Biochemist: The target is a C-type lysozyme inhibitor domain-containing protein from Rhodoplanes elegans, possibly just one domain of it: MYITASAIVISLVVAAGAQEGQRLSCTGAMIEPTALAKTPQTIQVTVKSGNVSVDAGGKTTDARVVSNNTIQLKFEAGDLVGEYFHYTGQLFIIYPSGHLAQMTCSKK

The starting binder is a nanobody of 116 residues: EVQLQASGGGLVQAGGSLRLSCAASRSLSGIIRTGWYRQAPGKQRELVASIYFNGRTYYPDSVKGRFAISRDNAENTVYLQMNSLKPEDTAVYYCNTWDLDLRSFWGQGTQVTVSS

Modelled complex:
């Protein structure tokens, strides 16, 4: 009497961060390097083909994805660095000028 | 909430160096930005250095190349190394942190006096 044991391989489908085509609609503030003044800001972020497209005021910046996992999406364009935190919905962009965008985003 | 203790100020000759310390009451892991500011009598407060959560730094032209900001996460401390000091660097120096919600916290100032 042979008992065949099937090994059940449970493959957990873990969301690996932002998906291709993911759009983020973000609102918040652009903060001057002095941190003493800030201006309202809106941006749109789109994930595409290993890149991120950042659209602010009709001007688009393409940034390279550095890390894309369940915790955060990191991207760079030259000295511009951006980091989106999935859990809080917060986006931070650090500009070469020293400006900081602090945004709250909703997924579209 | 973060409490900050700034220290390391004093009297120094022109051309000399000082290192300021800003010790945080808790881990810096929740801090997006730490900045050093200075204010001389009758002047507006100005930023002299900042460091972000990813280690990037920023300096205005007036101090670039002379001042360096650094962070020690194990000691929960941010430093400002000031070299080639000039009399015009005389001011009260303050440190400031911003958390992820952009709540800002200020340390008490430390006096830096540069004599000619």
């Amino acid at each position: 009497m042979y008992i065949t044991a099937s090994a059940i391989v449970i493959s957990l489908v873990v969301a690996a961060g932002a998906q291709e085509g993911q759009r983020l609609s973000c609102t918040g503030a652009m903060i001057e390097p002095t941190a003493l003044a800030k201006t309202p800001q809106t941006i749109q972020v789109t994930v595409k083909s290993g890149n991120v497209s950042v659209d602010a005021g009709g001007k688009t910046t393409d940034a390279r994805v550095v890390s894309n996992n369940t915790i955060q999406l990191k991207f760079e364009a030259g000295d511009l660095v951006g980091e989106y935190f999935h859990y809080t919905g917060q986006l931070f962009i650090i500009y070469p000028s020293g400006h900081l965008a602090q945004m709250t985003c909703s997924k579209k | 909430e973060v409490q900050l203790q700034a220290s390391g100020g004093g009297l120094v000759q022109a051309g000399g160096s000082l290192r300021l310390s800003c010790a945080a009451s808790r881990s810096l892991s929740g801090i997006i930005r730490t900045g050093w500011y200075r204010q001389a009598p009758g002047k507006q407060r100005e930023l002299v250095a900042s460091i972000y959560f990813n280690g990037r730094t920023y300096y205005p032209d007036s101090v670039k190349g002379r001042f360096a900001i650094s962070r020690d996460n194990a000691e929960n401390t941010v430093y400002l190394q000031m070299n080639s000091l000039k009399p015009e660097d005389t001011a009260v120096y303050y440190c400031n942190t911003w958390d992820l919600d952009l709540r800002s916290f200020w340390g008490q100032g430390t006096q830096v006096t540069v004599s000619s």

Where do they meet?

Structural biologist: All the structures and binding effects here are predicted, not measured. Numbering is sequential along each chain, with no antibody scheme. The site is mostly strands, where the target exposes hydrophobic Ile31, Val81, Phe92, Ile94 and Leu100 beside polar Glu83, Gln90 and Gln102. Its loops add Pro33, Thr34, Asp79, Pro96 and Ser97. The nanobody uses all three binding loops, CDR1 to CDR3, plus framework residues Tyr37 and Leu47.

Biochemist: What does Y52W do in the binder's CDR2?

Structural biologist: It ranks worse than the starting design, which remains the running best. Tyr52 rests against target Ile94 and Leu100 and hydrogen-bonds to the Gly98 backbone. The mutant cannot be placed reliably, so I can only infer that the larger ring, lacking the hydroxyl, fits poorly.

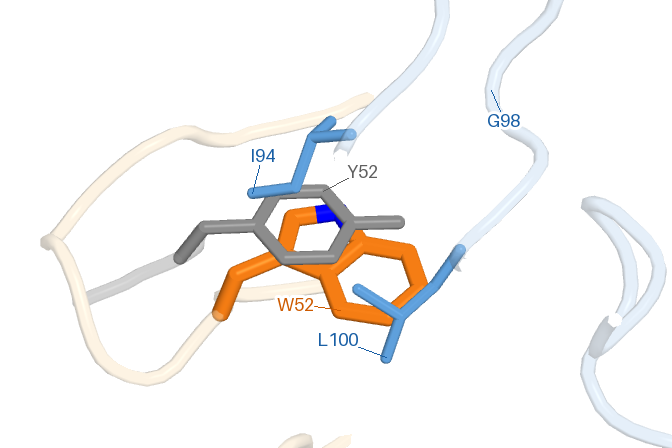
Y52W near target Ile94, Gly98 and Leu100, with the old side chain gray, the new one orange and target residues blue. Each close-up shows one of several predicted models, with close polar atoms joined by dashes; a bond that most other predictions lack is treated as absent in the text.

Biochemist: And L102G, in CDR3?

Structural biologist: This substitution is predicted to strengthen binding and is carried forward. Leu102 lies against target Ile31 and Gln102, whereas glycine only grazes Gln102. However, binder Trp98 gains a hydrogen bond to that glutamine, so removing the side chain may let the loop settle more favorably.

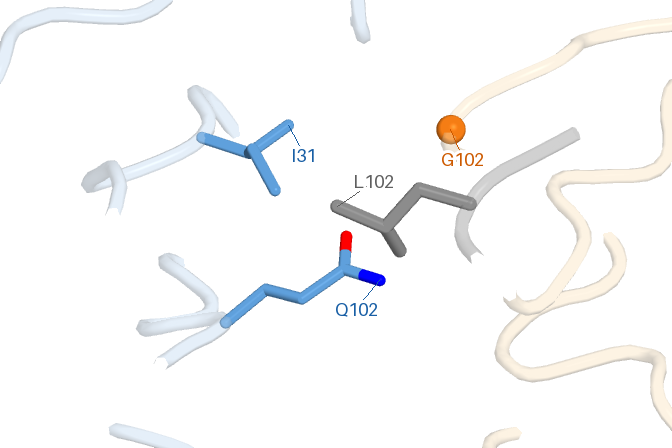
L102G beside target Ile31 and Gln102.

Biochemist: How does S50V in CDR2 compare?

Structural biologist: It ranks about level with the running best, so Ser50 stays. Serine just brushes target Pro33, and valine finds no consistent partner. Binder Arg33 loses a hydrogen bond to the target's Glu32 backbone, and binder Arg56 leaves target Ile94, apparently at little cost.

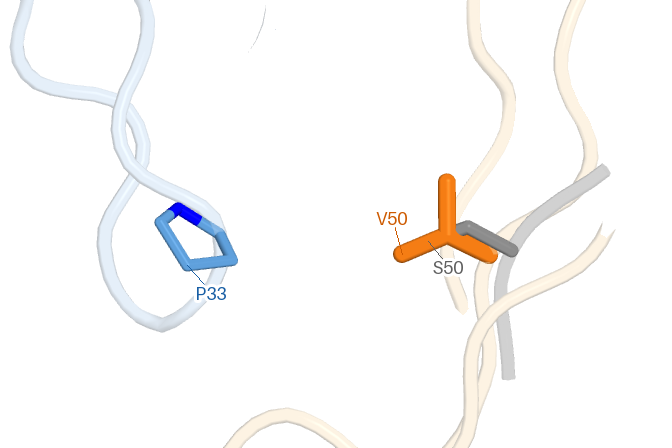
S50V next to target Pro33.

Biochemist: What about Y52I?

Structural biologist: The mutant scores far below the running best, and its placement is uncertain. Isoleucine is hydrophobic, but its short, branched side chain cannot reproduce tyrosine's hydrogen bond to target Gly98. Tyrosine probably suits this spot by combining a flat packing surface with a polar tip.

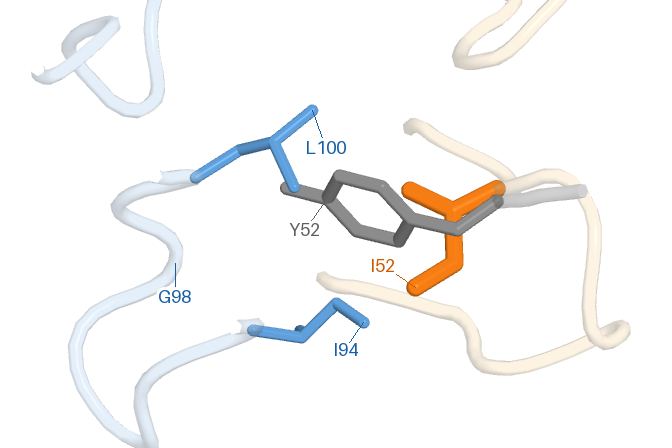
Y52I with target Ile94, Gly98 and Leu100.

Biochemist: Further along CDR2, what happens with Y58R?

Structural biologist: The modelled interface improves, and Arg58 joins Gly102 in the running best. Tyr58 contacts target Ser97 and Gly98, hydrogen-bonding to the Ser97 backbone. Arginine only skims target Asp79, Tyr95, Pro96 and Gly98. Elsewhere, binder Ile32 gains packing against target Gln102, while binder Arg33 and Tyr37 lose hydrogen bonds to the target backbone at Glu32 and Thr34. A positive charge near Asp79 may help, but these contacts do not clearly explain the gain.

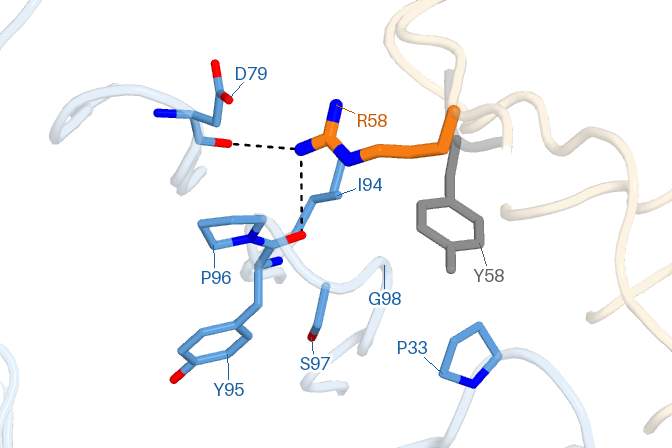
Y58R among target Asp79, Tyr95, Pro96, Ser97 and Gly98.

Biochemist: What comes of D101W in CDR3?

Structural biologist: It is predicted to weaken binding greatly, so Asp101 is retained. Aspartate makes only glancing contact with target Gln102, and the mutant has no dependable bound arrangement. Such a small contact hardly explains the drop; perhaps the bulky ring disturbs the loop's shape.

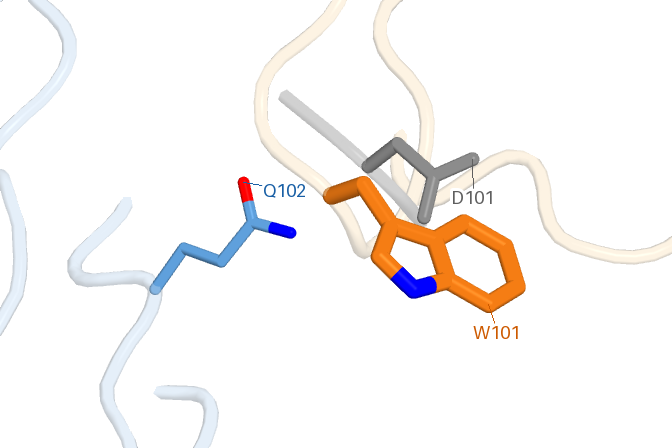
D101W laid onto the earlier design's pose, beside target Gln102.

Biochemist: And its neighbor, with L100Q?

Structural biologist: That ranks far worse. Binder Leu100 presses against target Phe92 while its backbone hydrogen-bonds to target Gln102. Glutamine keeps the backbone bond but loses the packing, which suggests that the target's aromatic ring needs a nonpolar partner here.

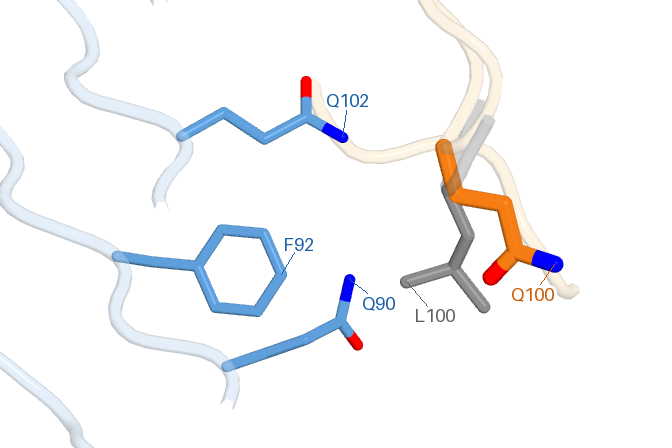
L100Q with target Gln90, Phe92 and Gln102.

Biochemist: Back in CDR2, how does R56Y fare?

Structural biologist: It scores far below the running best. Arg56 lies along target Val81, and with tyrosine the complex cannot be modelled confidently. A flexible, positive side chain may suit this edge, near acidic target Asp79, better than a rigid ring does.

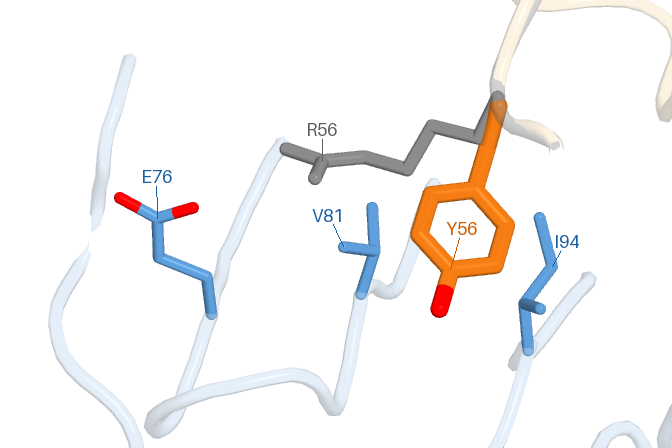
R56Y overlaid on the earlier design's pose, near target Glu76, Val81 and Ile94.

Biochemist: What does F53D do in the same loop?

Structural biologist: The modelled interface deteriorates sharply. Phe53 sits against target Glu83 and Phe92, while the mutant finds no trustworthy position. Aspartate removes the aromatic surface and would bring a negative charge near Glu83, and either could contribute.

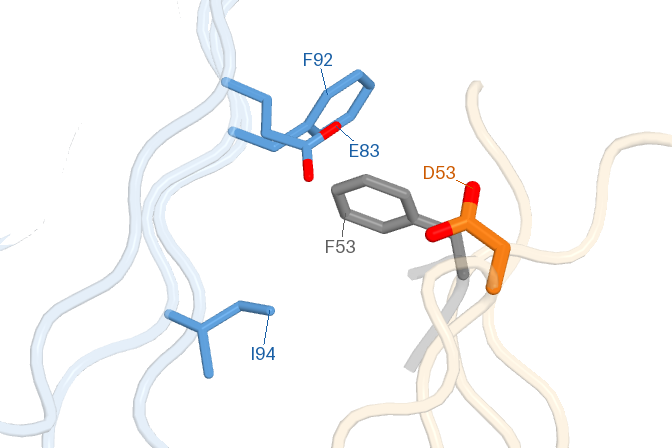
F53D placed on the earlier design's pose, with target Glu83, Phe92 and Ile94.

Biochemist: And N54G, one residue along?

Structural biologist: It ranks worse. Asn54 lightly touches target Val81, Glu83 and Ile94, whereas glycine holds no steady contact. Binder Ile32 also leaves target Gln102, and binder Arg33 shifts its hydrogen bond from the target's Pro33 backbone to that of Glu32. Asparagine may therefore help position the surrounding loops.

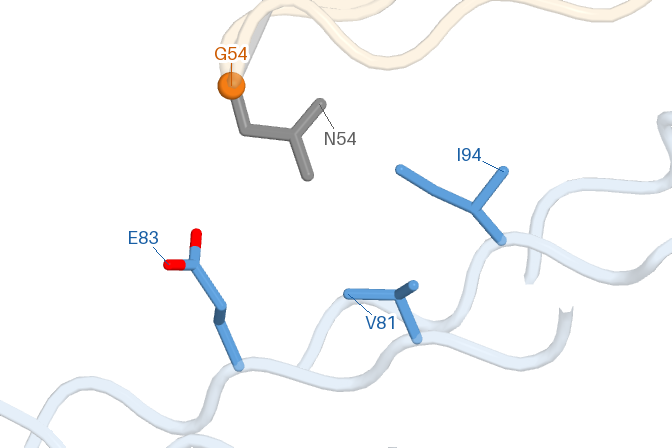
N54G near target Val81, Glu83 and Ile94.

Biochemist: What is the effect of W98Q in CDR3?

Structural biologist: Binding is predicted to weaken substantially. Trp98 spans target Ile31, Leu36 and Lys38 and hydrogen-bonds to Gln102; glutamine contacts only target Ala35. Binder Tyr37 also moves its hydrogen bond from the target's Pro33 backbone to that of Thr34. A small amide seems unable to replace the broad indole ring.

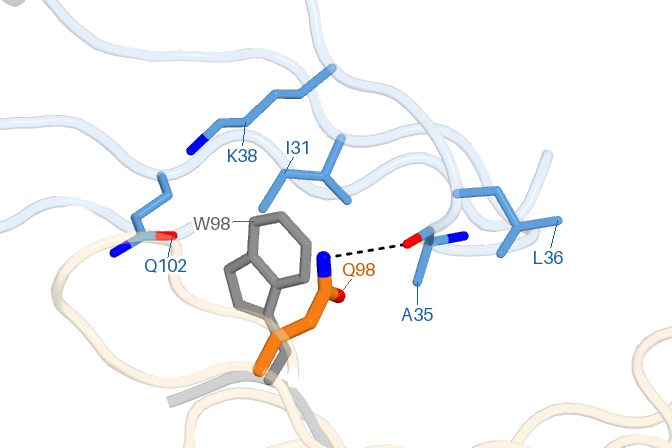
W98Q amid target Ile31, Ala35, Leu36, Lys38 and Gln102.

Biochemist: How about N54F?

Structural biologist: It scores below the running best. Phenylalanine turns asparagine's light contacts with target Val81, Glu83 and Ile94 into real packing, and binder Phe53 and Trp98 pick up target Phe85 and Ala35, respectively. Yet Phe53 loses target Glu83, and binder Arg33 loses its bond to the target's Pro33 backbone. The added packing may not repay the disturbance to its neighbors.

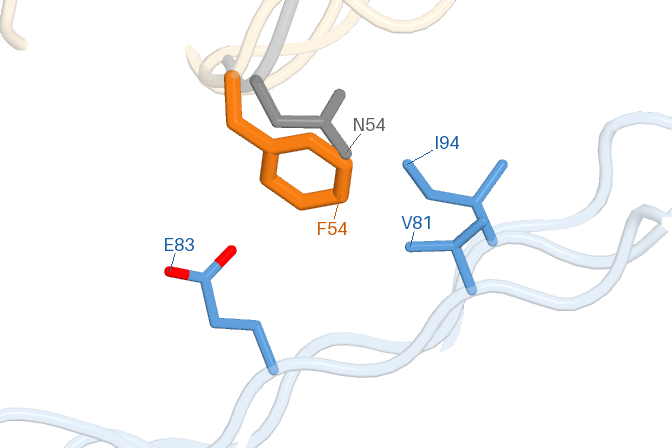
N54F beside target Val81, Glu83 and Ile94.

Biochemist: Where does F53A rank?

Structural biologist: Far worse, with no reliable placement on the target. A methyl group cannot cover target Glu83 and Phe92 as the ring does. Since alanine is uncharged, losing the ring appears damaging even without the repulsion that aspartate might add.

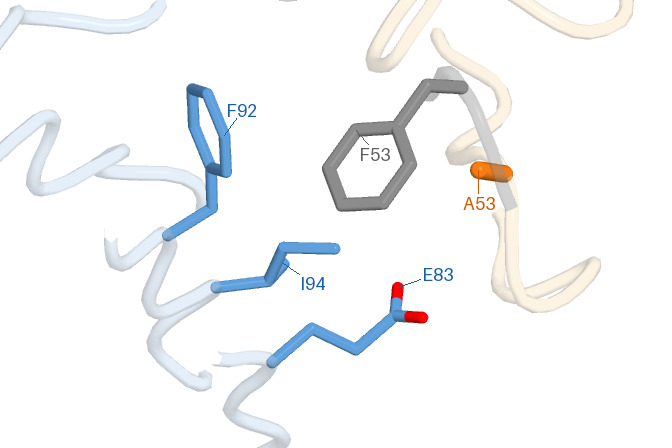
F53A with target Glu83, Phe92 and Ile94.

Biochemist: What happens with N54D?

Structural biologist: The modelled interface deteriorates severely, leaving the binding geometry unresolved. Aspartate is nearly the same shape as asparagine, so charge is the likely cause: it would put a carboxylate where the neutral amide approaches target Glu83 and hydrophobic Val81 and Ile94.

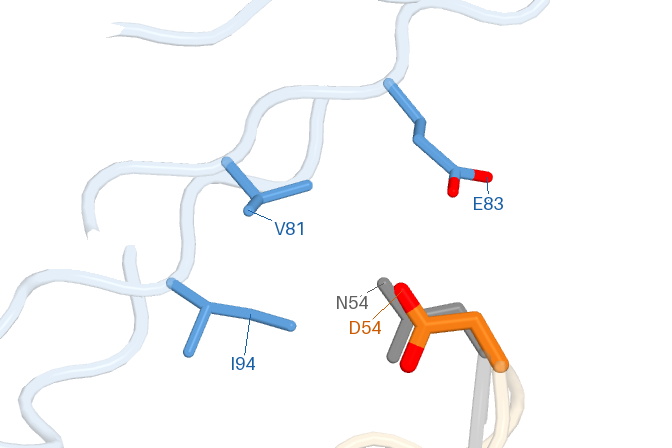
N54D superimposed on the earlier design's pose, near target Val81, Glu83 and Ile94.

Biochemist: And N54S?

Structural biologist: It is predicted to weaken binding, so Asn54 stays. Serine still grazes target Val81 and Ile94 but misses Glu83. Binder Leu100 gains a backbone hydrogen bond to target Gln90, while binder Arg33 and Arg56 lose their packing against target Pro33 and Val81. Asparagine's size and neutrality seem to fit best among the residues tried.

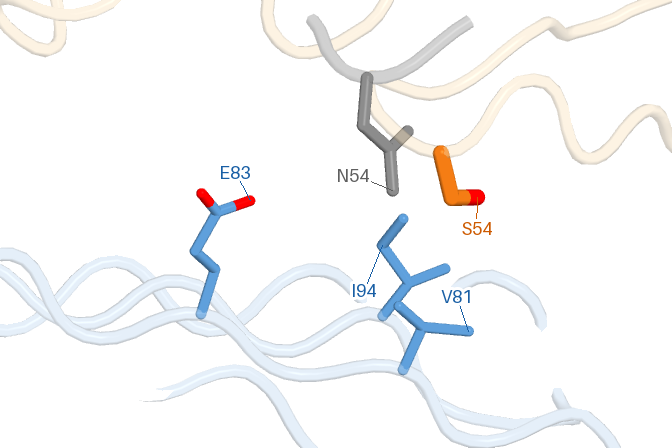
N54S alongside target Val81, Glu83 and Ile94.

Biochemist: How does F53V compare?

Structural biologist: This mutant scores far below the running best and has no convincing bound model. Valine is hydrophobic but probably too short to match phenylalanine's reach toward target Glu83 and Phe92.

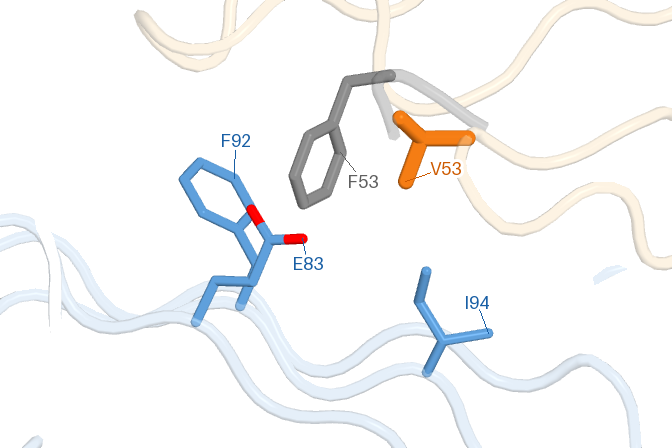
F53V near target Glu83, Phe92 and Ile94.

Biochemist: What about F53P?

Structural biologist: It ranks far worse too, and Phe53 remains. The mutant's contacts are uncertain, but proline removes the ring that meets target Glu83 and Phe92. It also restricts the backbone, which might distort CDR2.

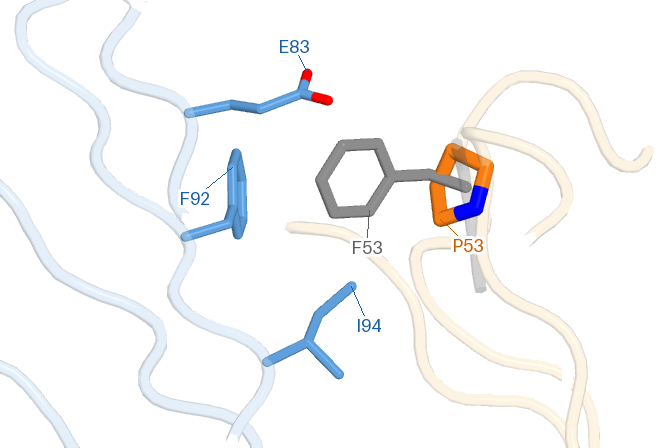
F53P set onto the earlier design's pose, beside target Glu83, Phe92 and Ile94.

Biochemist: In CDR1, what does R33L do?

Structural biologist: It is predicted to strengthen binding greatly and becomes the running best. Binder Arg33 contacts target Pro33 and hydrogen-bonds to its backbone. Leucine gives up that bond but nestles against both Pro33 and the target's Leu100. Binder Tyr37 shifts its packing from target Thr34 to Leu36, while binder Leu47 and Tyr52 gain packing against target Thr34 and Gly98. Binder Arg56 leaves target Val81, and binder Trp98 loses its bond to target Gln102. A compact nonpolar residue probably suits this hydrophobic patch because it avoids the cost of partly burying a charge.

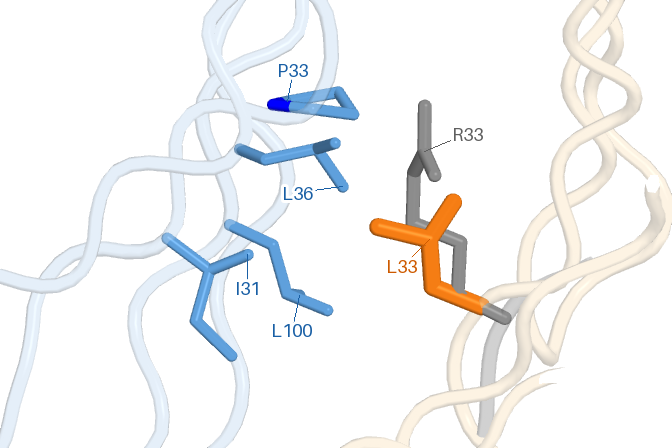
R33L among target Ile31, Pro33, Leu36 and Leu100.

Biochemist: And L100F in the binder's CDR3?

Structural biologist: The ranking is essentially unchanged, so leucine is kept. Both residues contact target Phe92 and make backbone hydrogen bonds to target Gln90 and Gln102. Phenylalanine adds packing against Gln90 without evident benefit. Either hydrophobic side chain seems to supply what glutamine lacks.

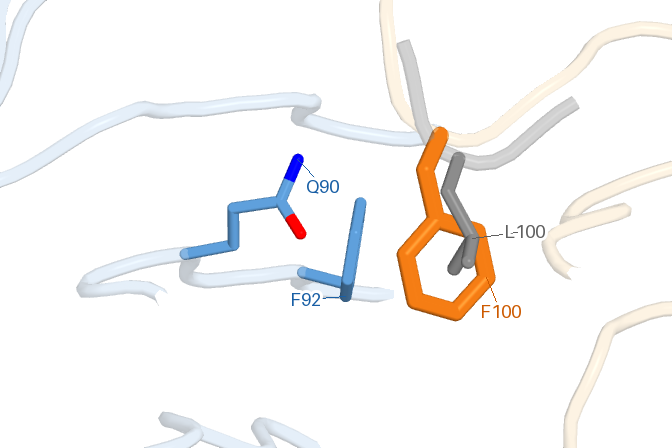
L100F next to target Gln90 and Phe92.

Biochemist: Which design is best overall?

Structural biologist: R33L/Y58R/L102G, which ranks far better than the start and has a confidently predicted interface. Its sequence is: EVQLQASGGGLVQAGGSLRLSCAASRSLSGIILTGWYRQAPGKQRELVASIYFNGRTRYPDSVKGRFAISRDNAENTVYLQMNSLKPEDTAVYYCNTWDLDGRSFWGQGTQVTVSS

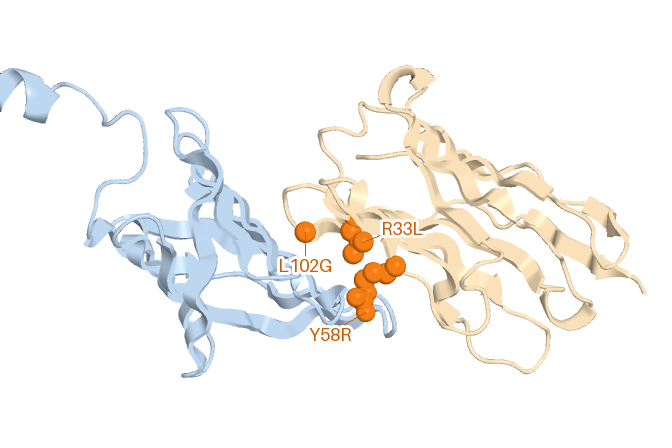
The whole final complex, with the target pale blue, the binder pale orange and the R33L/Y58R/L102G substitutions as orange spheres.

Biochemist: So what does this target want from a binder?

Structural biologist: The predictions favor hydrophobic cover over its strands. Binder Ile32, Phe53 and Leu100 gather around target Phe92, binder Tyr52 and Phe53 cover target Ile94 and Leu100, and binder Trp98 meets target Ile31 and Lys38. Framework Tyr37, Leu47 and Trp106 extend the contact over target Pro33, Thr34 and Leu36. Hydrogen bonds involving backbone add to this packing: in the final model, binder Arg56 bonds to target Asp79, Arg58 to target Pro96 and Ser97, and Gly102 to target Lys38.

On the binder, the preferred choices are leucine at 33, tyrosine at 52, phenylalanine at 53, tryptophan at 98 and either leucine or phenylalanine at 100. Around them, the models favor asparagine at 54, arginines at 56 and 58, and glycine at 102. They argue against trading the aromatic rings at 52, 53 and 98 for smaller side chains, putting tryptophan at 52 or 101, making 100 polar, or placing a negative charge at 53 or 54, near the target's Glu83.